The target is a putative DNA-binding protein of the MmcQ/YjbR family, from the Bacteroidota/Chlorobiota group: MSVEEIQNICRQLPTVTEDIKWGHDLVFSVGEKMFCVVGLDQSPTTASFKVRDDEFEEISNSPGFKPAPYVARYKWVLIEDVNKMKKADWEKYLLQSYELVKNKLPLKVRK

The starting binder is a nanobody of 124 residues: QVQLVESGGGLVQAGDSLRVSCAGSGFTFEMYIMGWFRQAPGKEREFVASISDSGTAKYADSVRGRFTISRDNAESMMYLQMNSLKPEDTAVYYCAAVHVAADDPSDENEYDYWGQGTQVTVSS

Here is the predicted structure of the unmutated complex.
């Protein structure tokens, strides 16, 4: 997966915004809440996203994954190389992270 | 070591203005939502205001229109400008920080780091 392919998946989701934040991270958000972070200054390129509570331990202990630094308590995982996951899995996890974040927004900003 | 240090509290008259400040250190300030909470004697601690990493502010109804939260990421500072102060604003004011991944910045239970507080007293 390239950064461009990740961008294309996220841009298909309703009301997604993207920004460069904190100097060098590409951040995708819904309702001003992030759901995917791409570490553009990392080699290889990394990404972080939210997973369900019931899958966090399994995914974060899987090869090529770890608990996302500083945000593991929010059930975020980091993939150490974006090329280590297939496009179909990216589509699943990005949609899931988006929905997990969106569903916790106040109703009036949810769209 | 994360530290949040409040300053600028004091005794003022009703109708006065006061600005309190919070200095943050030991963490990447710009990755955090910053918040102000307050606790009056005999009351539960309550949300006052929060400001996102991008500068979006939220306020409790009791202070909206009178208080303004702001931040300076380059200096790792957060501010609360309190205008038209009332005796009911008398409280210890706490600076707090939570990562931008947090769900509800008005929920004190989300916050990871807390200052020791600064006393604001508004006499009538």
């Amino acid at each position: 997966m390239s950064v461009e392919e990740i961008q294309n998946i996220c841009r298909q989701l309703p009301t997604v915004t993207e920004d460069i934040k904190w100097g060098h991270d590409l951040v995708f958000s819904v309702g001003e809440k992030m759901f995917c972070v791409v570490g553009l200054d990392q080699s290889p390129t990394t990404a972080s996203f939210k997973v369900r509570d019931d899958e966090f331990e399994e995914i974060s202990n899987s090869p090529g994954f770890k608990p996302a630094p500083y945000v593991a308590r929010y059930k975020w995982v980091l993939i150490e190389d974006v090329n280590k996951m297939k496009k179909a899995d990216w589509e699943k996890y990005l949609l899931q992270s988006y929905e997990l974040v969106k569903n916790k927004l106040p109703l009036k900003v949810r769209k | 070591q994360v530290q949040l240090v409040e300053s600028g509290g004091g005794l003022v008259q009703a109708g006065d203005s006061l600005r309190v400040s919070c200095a943050g250190s030991g963490f990447t300030f710009e990755m955090y939502i910053m918040g102000w909470f307050r606790q009056a004697p005999g009351k539960e601690r309550e949300f006052v205001a929060s400001i996102s990493d991008s500068g979006t502010a939220k306020y409790a109804d009791s202070v909206r229109g009178r208080f303004t939260i702001s931040r300076d990421n380059a200096e790792s500072m957060m501010y609360l400008q309190m205008n038209s102060l009332k005796p009911e604003d008398t409280a210890v004011y706490y600076c707090a920080a939570v990562h931008v991944a947090a769900d509800d910045p008005s929920d004190e239970n989300e916050y990871d780091y807390w200052g020791q507080g600064t006393q604001v007293t508004v006499s009538s």

The site mixes strands (Lys21, Lys33, Met34, Trp76), loops (Trp22, Glu32, Pro69, Tyr70, Val71, Arg73, Tyr74) and a helix (Lys104), offering the binder both greasy surfaces and charges. Residues are numbered sequentially along each chain, without an antibody numbering scheme.

At the start, the binder's CDR1 loop meets target Trp22 through Glu30 and Met31. In CDR2, Asp53 pairs with target Lys21 and Thr56 hydrogen-bonds to target Glu32. CDR3 lays residues 99 to 102 across the nonpolar surface, while its Asp103 and Asp112 reach positive charges.

Every structure and binding outcome here is computed, and none has been measured. Each variant is compared with the parent sequence, meaning the best design up to that point.

Q: What is the predicted binding outcome of Ile33Val + Ala101Asp?

A: A large reduction, with no reliable placement on the target. In the parent sequence, binder Ile33 in CDR1 only grazes target Lys33, while Ala101 in CDR3 rests against target Val71 and Tyr74. Burying a charge in that nonpolar spot is a plausible cause, although the two changes are not tested separately.

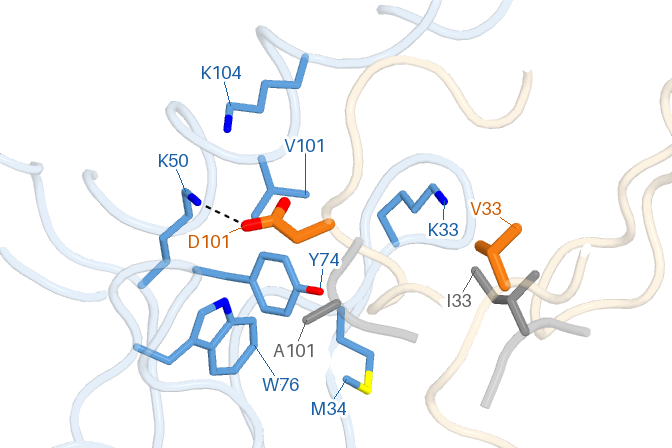
Ala101Asp and Ile33Val near target Lys33, Met34, Tyr74 and Trp76, with old side chains in gray, new ones in orange and target residues in blue. Only one of the repeated predictions is pictured each time, with dashes for its possible hydrogen bonds; the text counts only contacts that most of the models share.

Q: How does Val100Phe stack up against the parent sequence on predicted binding?

A: Behind it. Binder Val100 in CDR3 sits against target Trp22 and Met34. Phenylalanine keeps both, reaches Val37 and Trp76, and makes a backbone hydrogen bond to Lys33. The added contacts do not explain the loss, though the ring may be too bulky to sit comfortably.

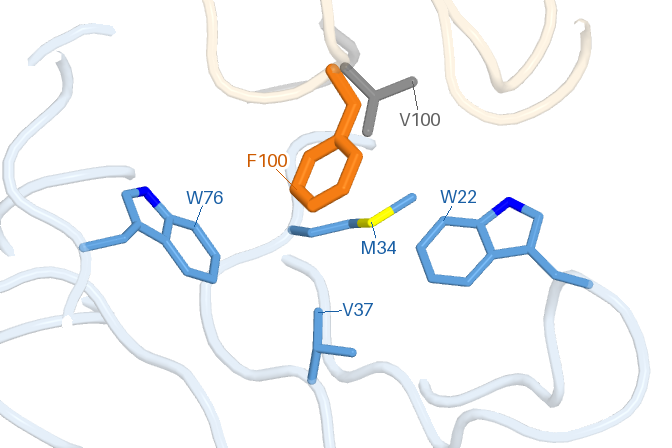
Val100Phe with target Trp22, Met34, Val37 and Trp76.

Q: Would Asp103Glu be expected to tighten or loosen this binder's hold on the target?

A: Neither. Both acids at this CDR3 position form salt bridges with target Lys50 and Lys104, and flexible lysines can probably accommodate the extra length. Nearby, binder Ala102 loses its contact with target Tyr74. The parent sequence keeps Asp103.

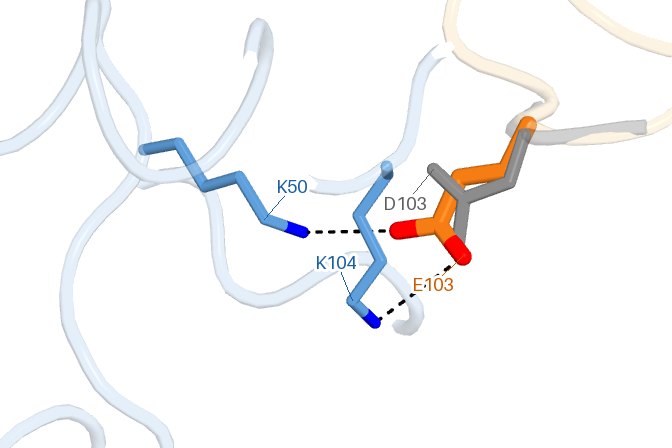
Asp103Glu with target Lys50 and Lys104.

Q: What would you expect Met31Phe + Ala102Val to do to binding strength, if anything?

A: Probably weaken it greatly, and the modelled complex becomes uncertain. In the parent sequence, binder Met31 leans on target Trp22, while Ala102 touches target Tyr74 and hydrogen-bonds through its backbone to Lys33. A branched valine could crowd that close approach, but this pair alone cannot assign the blame.

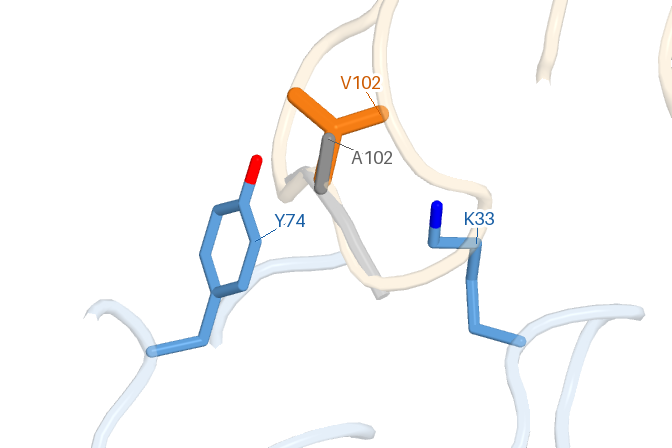
Ala102Val with target Lys33 and Tyr74.

Q: What is the predicted outcome of Met31Phe on its own?

A: A reduction. The CDR1 phenylalanine lies against target Trp22, as methionine does, and finds no new partner in return for its bulk. The drop is smaller than with Ala102Val included, which suggests that valine adds to the damage in that pair.

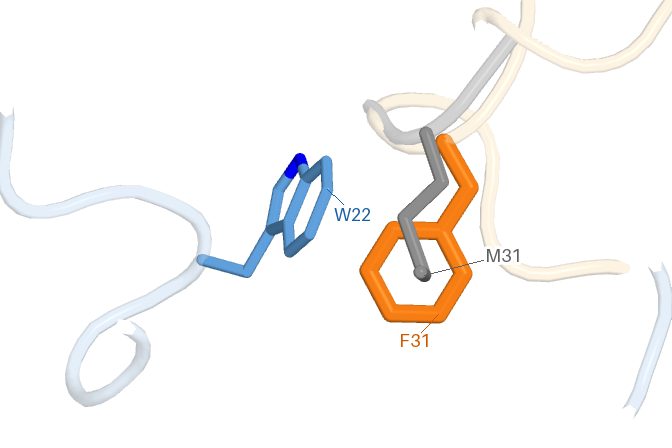
Met31Phe with target Trp22.

Q: Where does Asp112Trp stand against the parent sequence in modelled binding?

A: Behind it. Binder Asp112 in CDR3 forms a salt bridge with target Arg73. Tryptophan gives this up to spread over Tyr70, Arg73 and Tyr74, with a hydrogen bond to Tyr74. The broader contact apparently does not repay the lost charge pair.

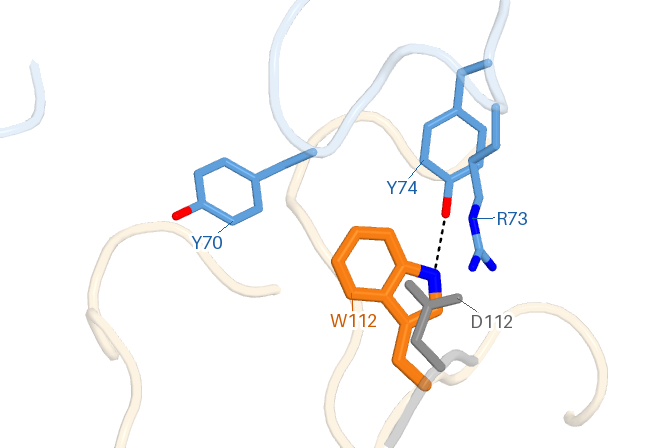
Asp112Trp with target Tyr70, Arg73 and Tyr74.

Q: With Asp112Asn, is the nanobody predicted to bind more tightly or less?

A: Less tightly. Asparagine is nearly the same shape as aspartate but neutral, and the salt bridge gives way to faint contact with target Arg73 and Tyr74. Together with the tryptophan result, this points to the value of negative charge here.

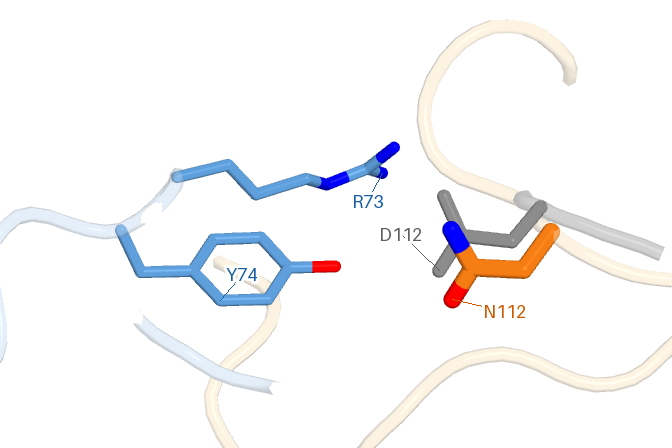
Asp112Asn with target Arg73 and Tyr74.

Q: What effect on binding would you expect from Ala101Leu + Ala102Ser?

A: Probably a weakening. Binder Leu101 adds target Met34 and Trp76 to alanine's contacts with Val71 and Tyr74, but Ser102 loses the backbone hydrogen bond to target Lys33. Binder Val100 also leaves target Trp22, and Asp103 loses its bridge to Lys50. The larger side chains seem to shift CDR3, though either change could be responsible.

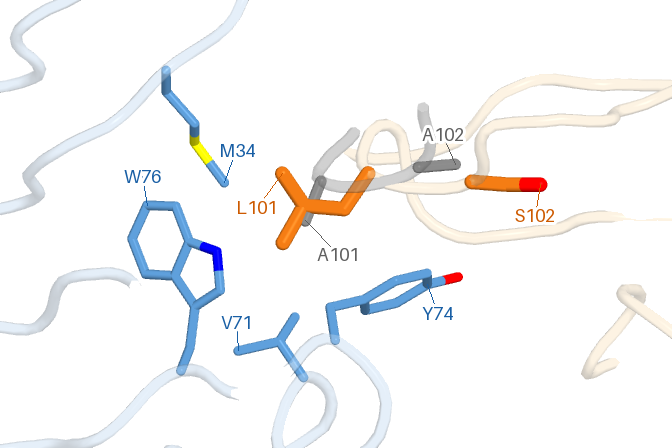
Ala101Leu and Ala102Ser with target Met34, Val71, Tyr74 and Trp76.

Q: What is the computed binding outcome of His99Lys + Val100Leu?

A: A large reduction, leaving no dependable picture of the complex. In the parent sequence, these CDR3 residues cover target Val71 (His99) and Trp22 and Met34 (Val100). Lysine brings positive charge to a site already rich in it, and leucine needs more room than valine. Either could be the problem.

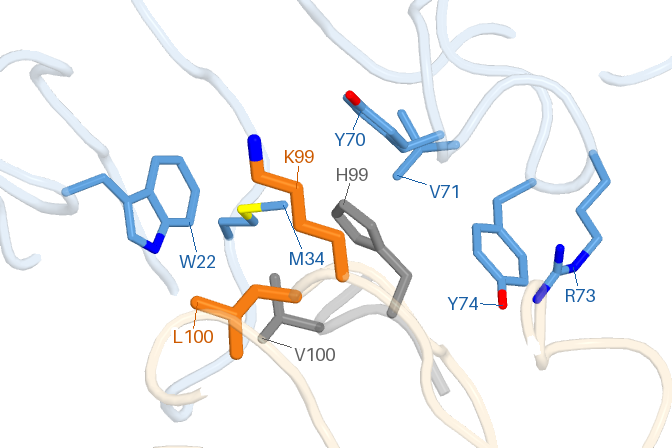
Val100Leu and His99Lys with target Trp22, Met34, Val71, Arg73 and Tyr74.

Q: How does Val98Phe + Asp112Glu compare with the parent sequence on predicted binding?

A: It falls behind. Binder Glu112 preserves the salt bridge to target Arg73. At CDR3 position 98, valine's light touch on target Arg73 and Tyr74 becomes an equally light touch on Lys33. Keeping the charge is not enough, and the contacts do not reveal whether the bulky ring or the longer acid is costly.

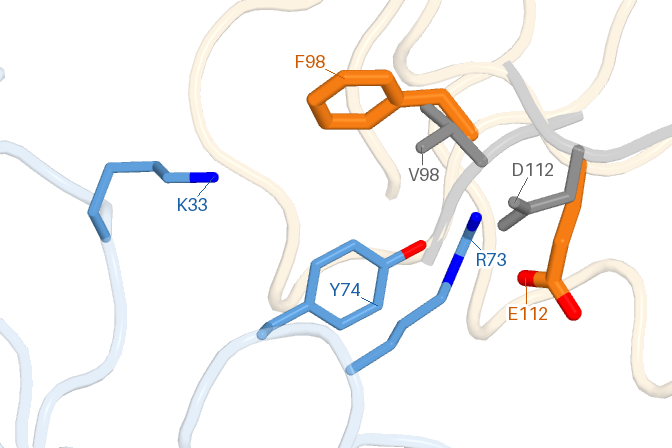
Asp112Glu and Val98Phe with target Lys33, Arg73 and Tyr74.

Q: Does Glu30Asp + His99Val give a stronger or a weaker binder in the model?

A: A stronger one. Binder Asp30 keeps the backbone hydrogen bond to target Trp22, though it loses glutamate's packing there. Val99 touches target Tyr74 as well as Val71, and binder Glu110 gains a hydrogen bond to Tyr74. A compact nonpolar residue plausibly suits this patch better than histidine, but the credit belongs to the pair. Both changes enter the parent sequence.

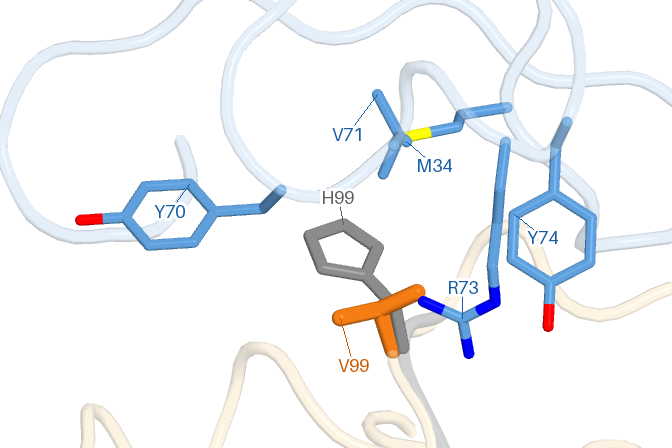
His99Val with target Tyr70, Val71, Arg73 and Tyr74.

Q: What would you expect Met31Phe to do to binding in this parent sequence?

A: Probably strengthen it. With Asp30 and Val99 in place, binder Met31 already reaches target Tyr70 as well as Trp22, and phenylalanine extends this to Val71. Binder Thr28 also gains contact with Trp22, and Ser54 a hydrogen bond to target Glu32.

The same change loses ground in the starting design, where the ring meets only Trp22. The intervening changes seem to position it to span two target loops, so a rejected change can deserve another look once its surroundings differ. Phe31 is carried forward.

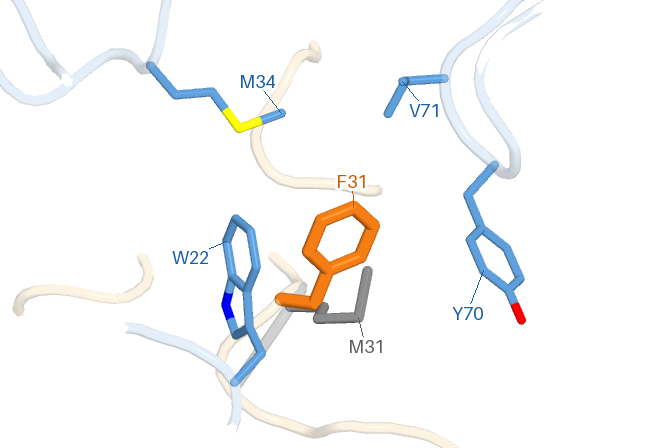
Met31Phe with target Trp22, Met34, Tyr70 and Val71.

Q: What is the predicted binding outcome of Thr28Pro?

A: An improvement. This CDR1 position trades contact with target Trp22 for Tyr70. Binder Asp30 now nestles against Trp22, Asp53 hydrogen-bonds to it, and Val99 reaches Tyr70, although Ser54 loses its bond to target Glu32. Proline sits well against aromatic rings and restricts the backbone, which may steady the loop. Pro28 joins the parent sequence.

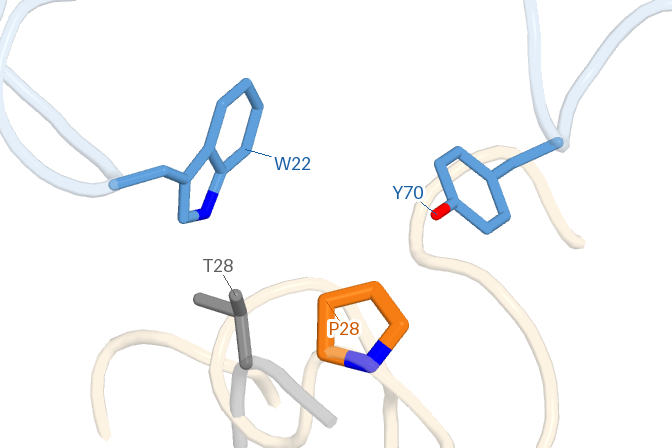
Thr28Pro with target Trp22 and Tyr70.

Q: How does Asp30Met + Thr56Lys stack up against the parent sequence in computed binding?

A: Far behind it. Binder Met30 keeps aspartate's contacts with target Trp22, and Lys56 in CDR2 turns a hydrogen bond with target Glu32 into a salt bridge. Binder Val100 loses a backbone bond to target Lys33 that it makes in the parent sequence, but the contacts hardly explain so large a drop. Removing an acid and adding a base may be unfavorable beside this lysine-rich site.

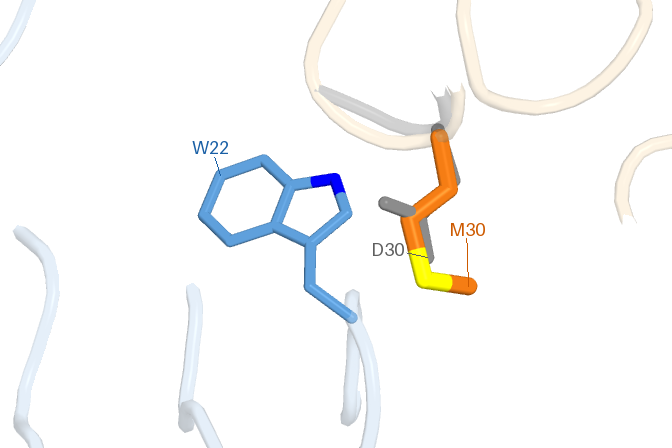
Asp30Met with target Trp22.

Q: Would you predict better or worse binding from Thr56Ser + Ala102Pro?

A: Much worse, and the binder finds no trustworthy position. Serine retains the kind of hydroxyl that binder Thr56 offers target Glu32. Proline is more drastic, removing the amide hydrogen and constraining the backbone just where Ala102 bonds to target Lys33. That makes it the likelier cause, although it is not tested alone.

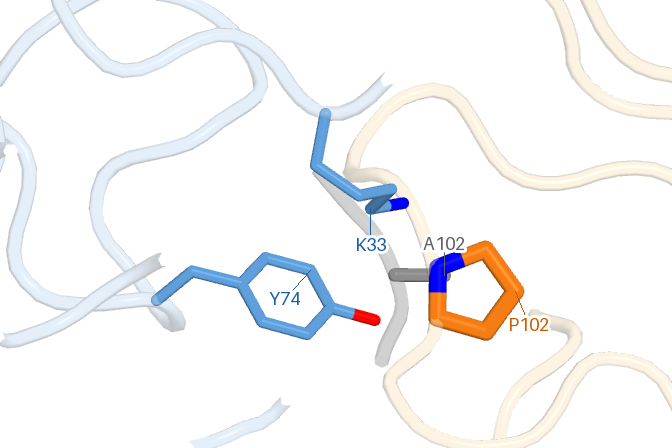
Ala102Pro with target Lys33 and Tyr74, the variant laid onto the earlier design's pose.

Q: What would you expect Phe31His to do to binding strength?

A: Probably weaken it sharply. Histidine keeps target Trp22 but loses Tyr70 and Val71, and binder Pro28 and Val99 also come away from Tyr70. Gains elsewhere, including a restored bridge from binder Asp103 to target Lys50, do not compensate. The smaller, more polar ring seems unable to hold this nonpolar cluster together.

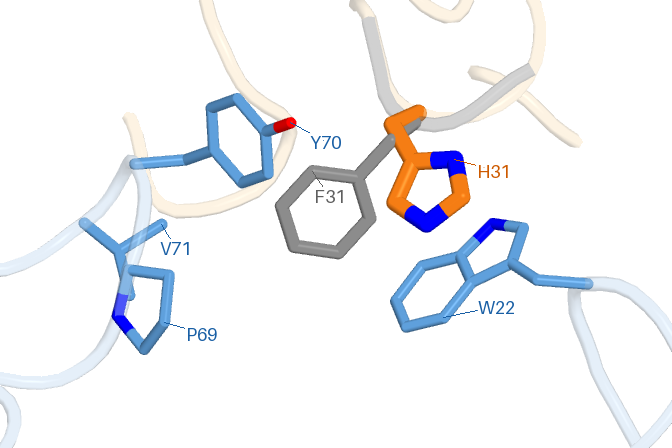
Phe31His with target Trp22, Pro69, Tyr70 and Val71.

Q: What is the modelled binding outcome of Phe31Leu + Val98Glu?

A: A large reduction. Binder Leu31 touches target Trp22 and Tyr70 but misses Val71, and Val99 loses Tyr70. Glu98 makes no lasting contact, despite replacing a valine that brushes target Arg73. Leucine's shorter reach would fit the histidine result, but the unpaired acid may also contribute.

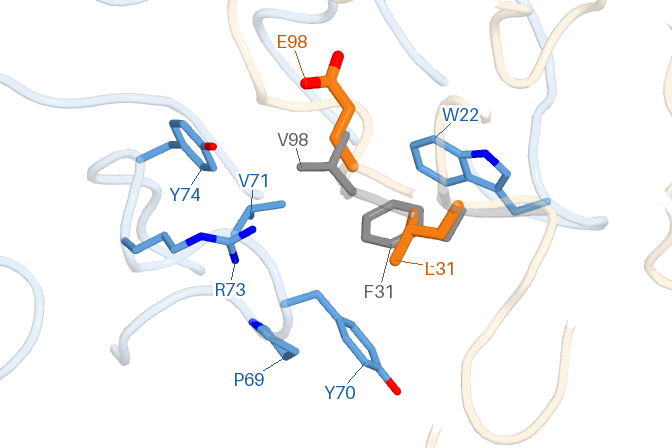
Phe31Leu and Val98Glu with target Trp22, Tyr70, Val71, Arg73 and Tyr74.

The best design overall carries Thr28Pro + Glu30Asp + Met31Phe + His99Val. It is predicted to bind far better than the start, with a confidently modelled interface.

Its sequence is: QVQLVESGGGLVQAGDSLRVSCAGSGFPFDFYIMGWFRQAPGKEREFVASISDSGTAKYADSVRGRFTISRDNAESMMYLQMNSLKPEDTAVYYCAAVVVAADDPSDENEYDYWGQGTQVTVSS

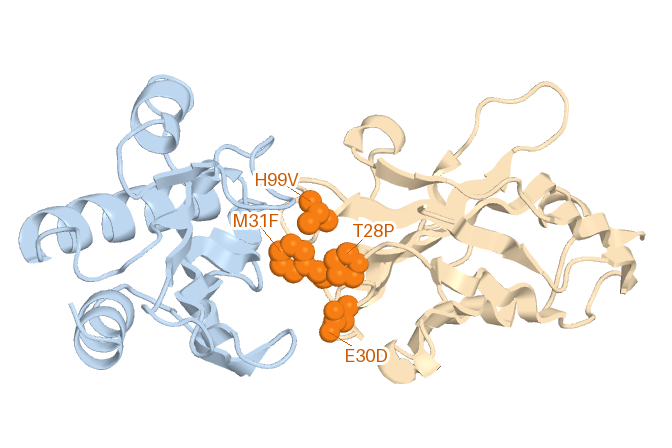
The whole final complex, with the target in pale blue, the binder in pale orange and side chains that differ from the start as orange spheres.

For this target, the predictions favor a close-fitting nonpolar cover over Trp22, Met34, Tyr70, Val71 and Tyr74. Binder Pro28, Phe31 and Val99 converge on Tyr70, with the phenylalanine also spanning Trp22 and Val71 and helping only once Asp30 and Val99 are present. Compact residues are favored along CDR3: valine at 100 and alanine at 101 and 102, where the loop runs close enough for backbone bonds from 100 and 102 to target Lys33.

Around that core, the favored design pairs acids with the target's positive charges: Asp53 with Lys21, Asp112 with Arg73, and Asp103 with Lys104, where glutamate does about as well. Binder Asp30 meets target Trp22, Thr56 hydrogen-bonds to Glu32, and Glu110 to Arg73 and Tyr74.

The predictions argue against neutralizing position 112, putting a polar ring at 31 or an aromatic one at 100. With less certainty, since those changes come in pairs, they also discourage enlarging 101 or 102 and adding lysine at 56 or 99. Extra contacts alone are a poor guide here, as several variants gain them and still lose predicted binding.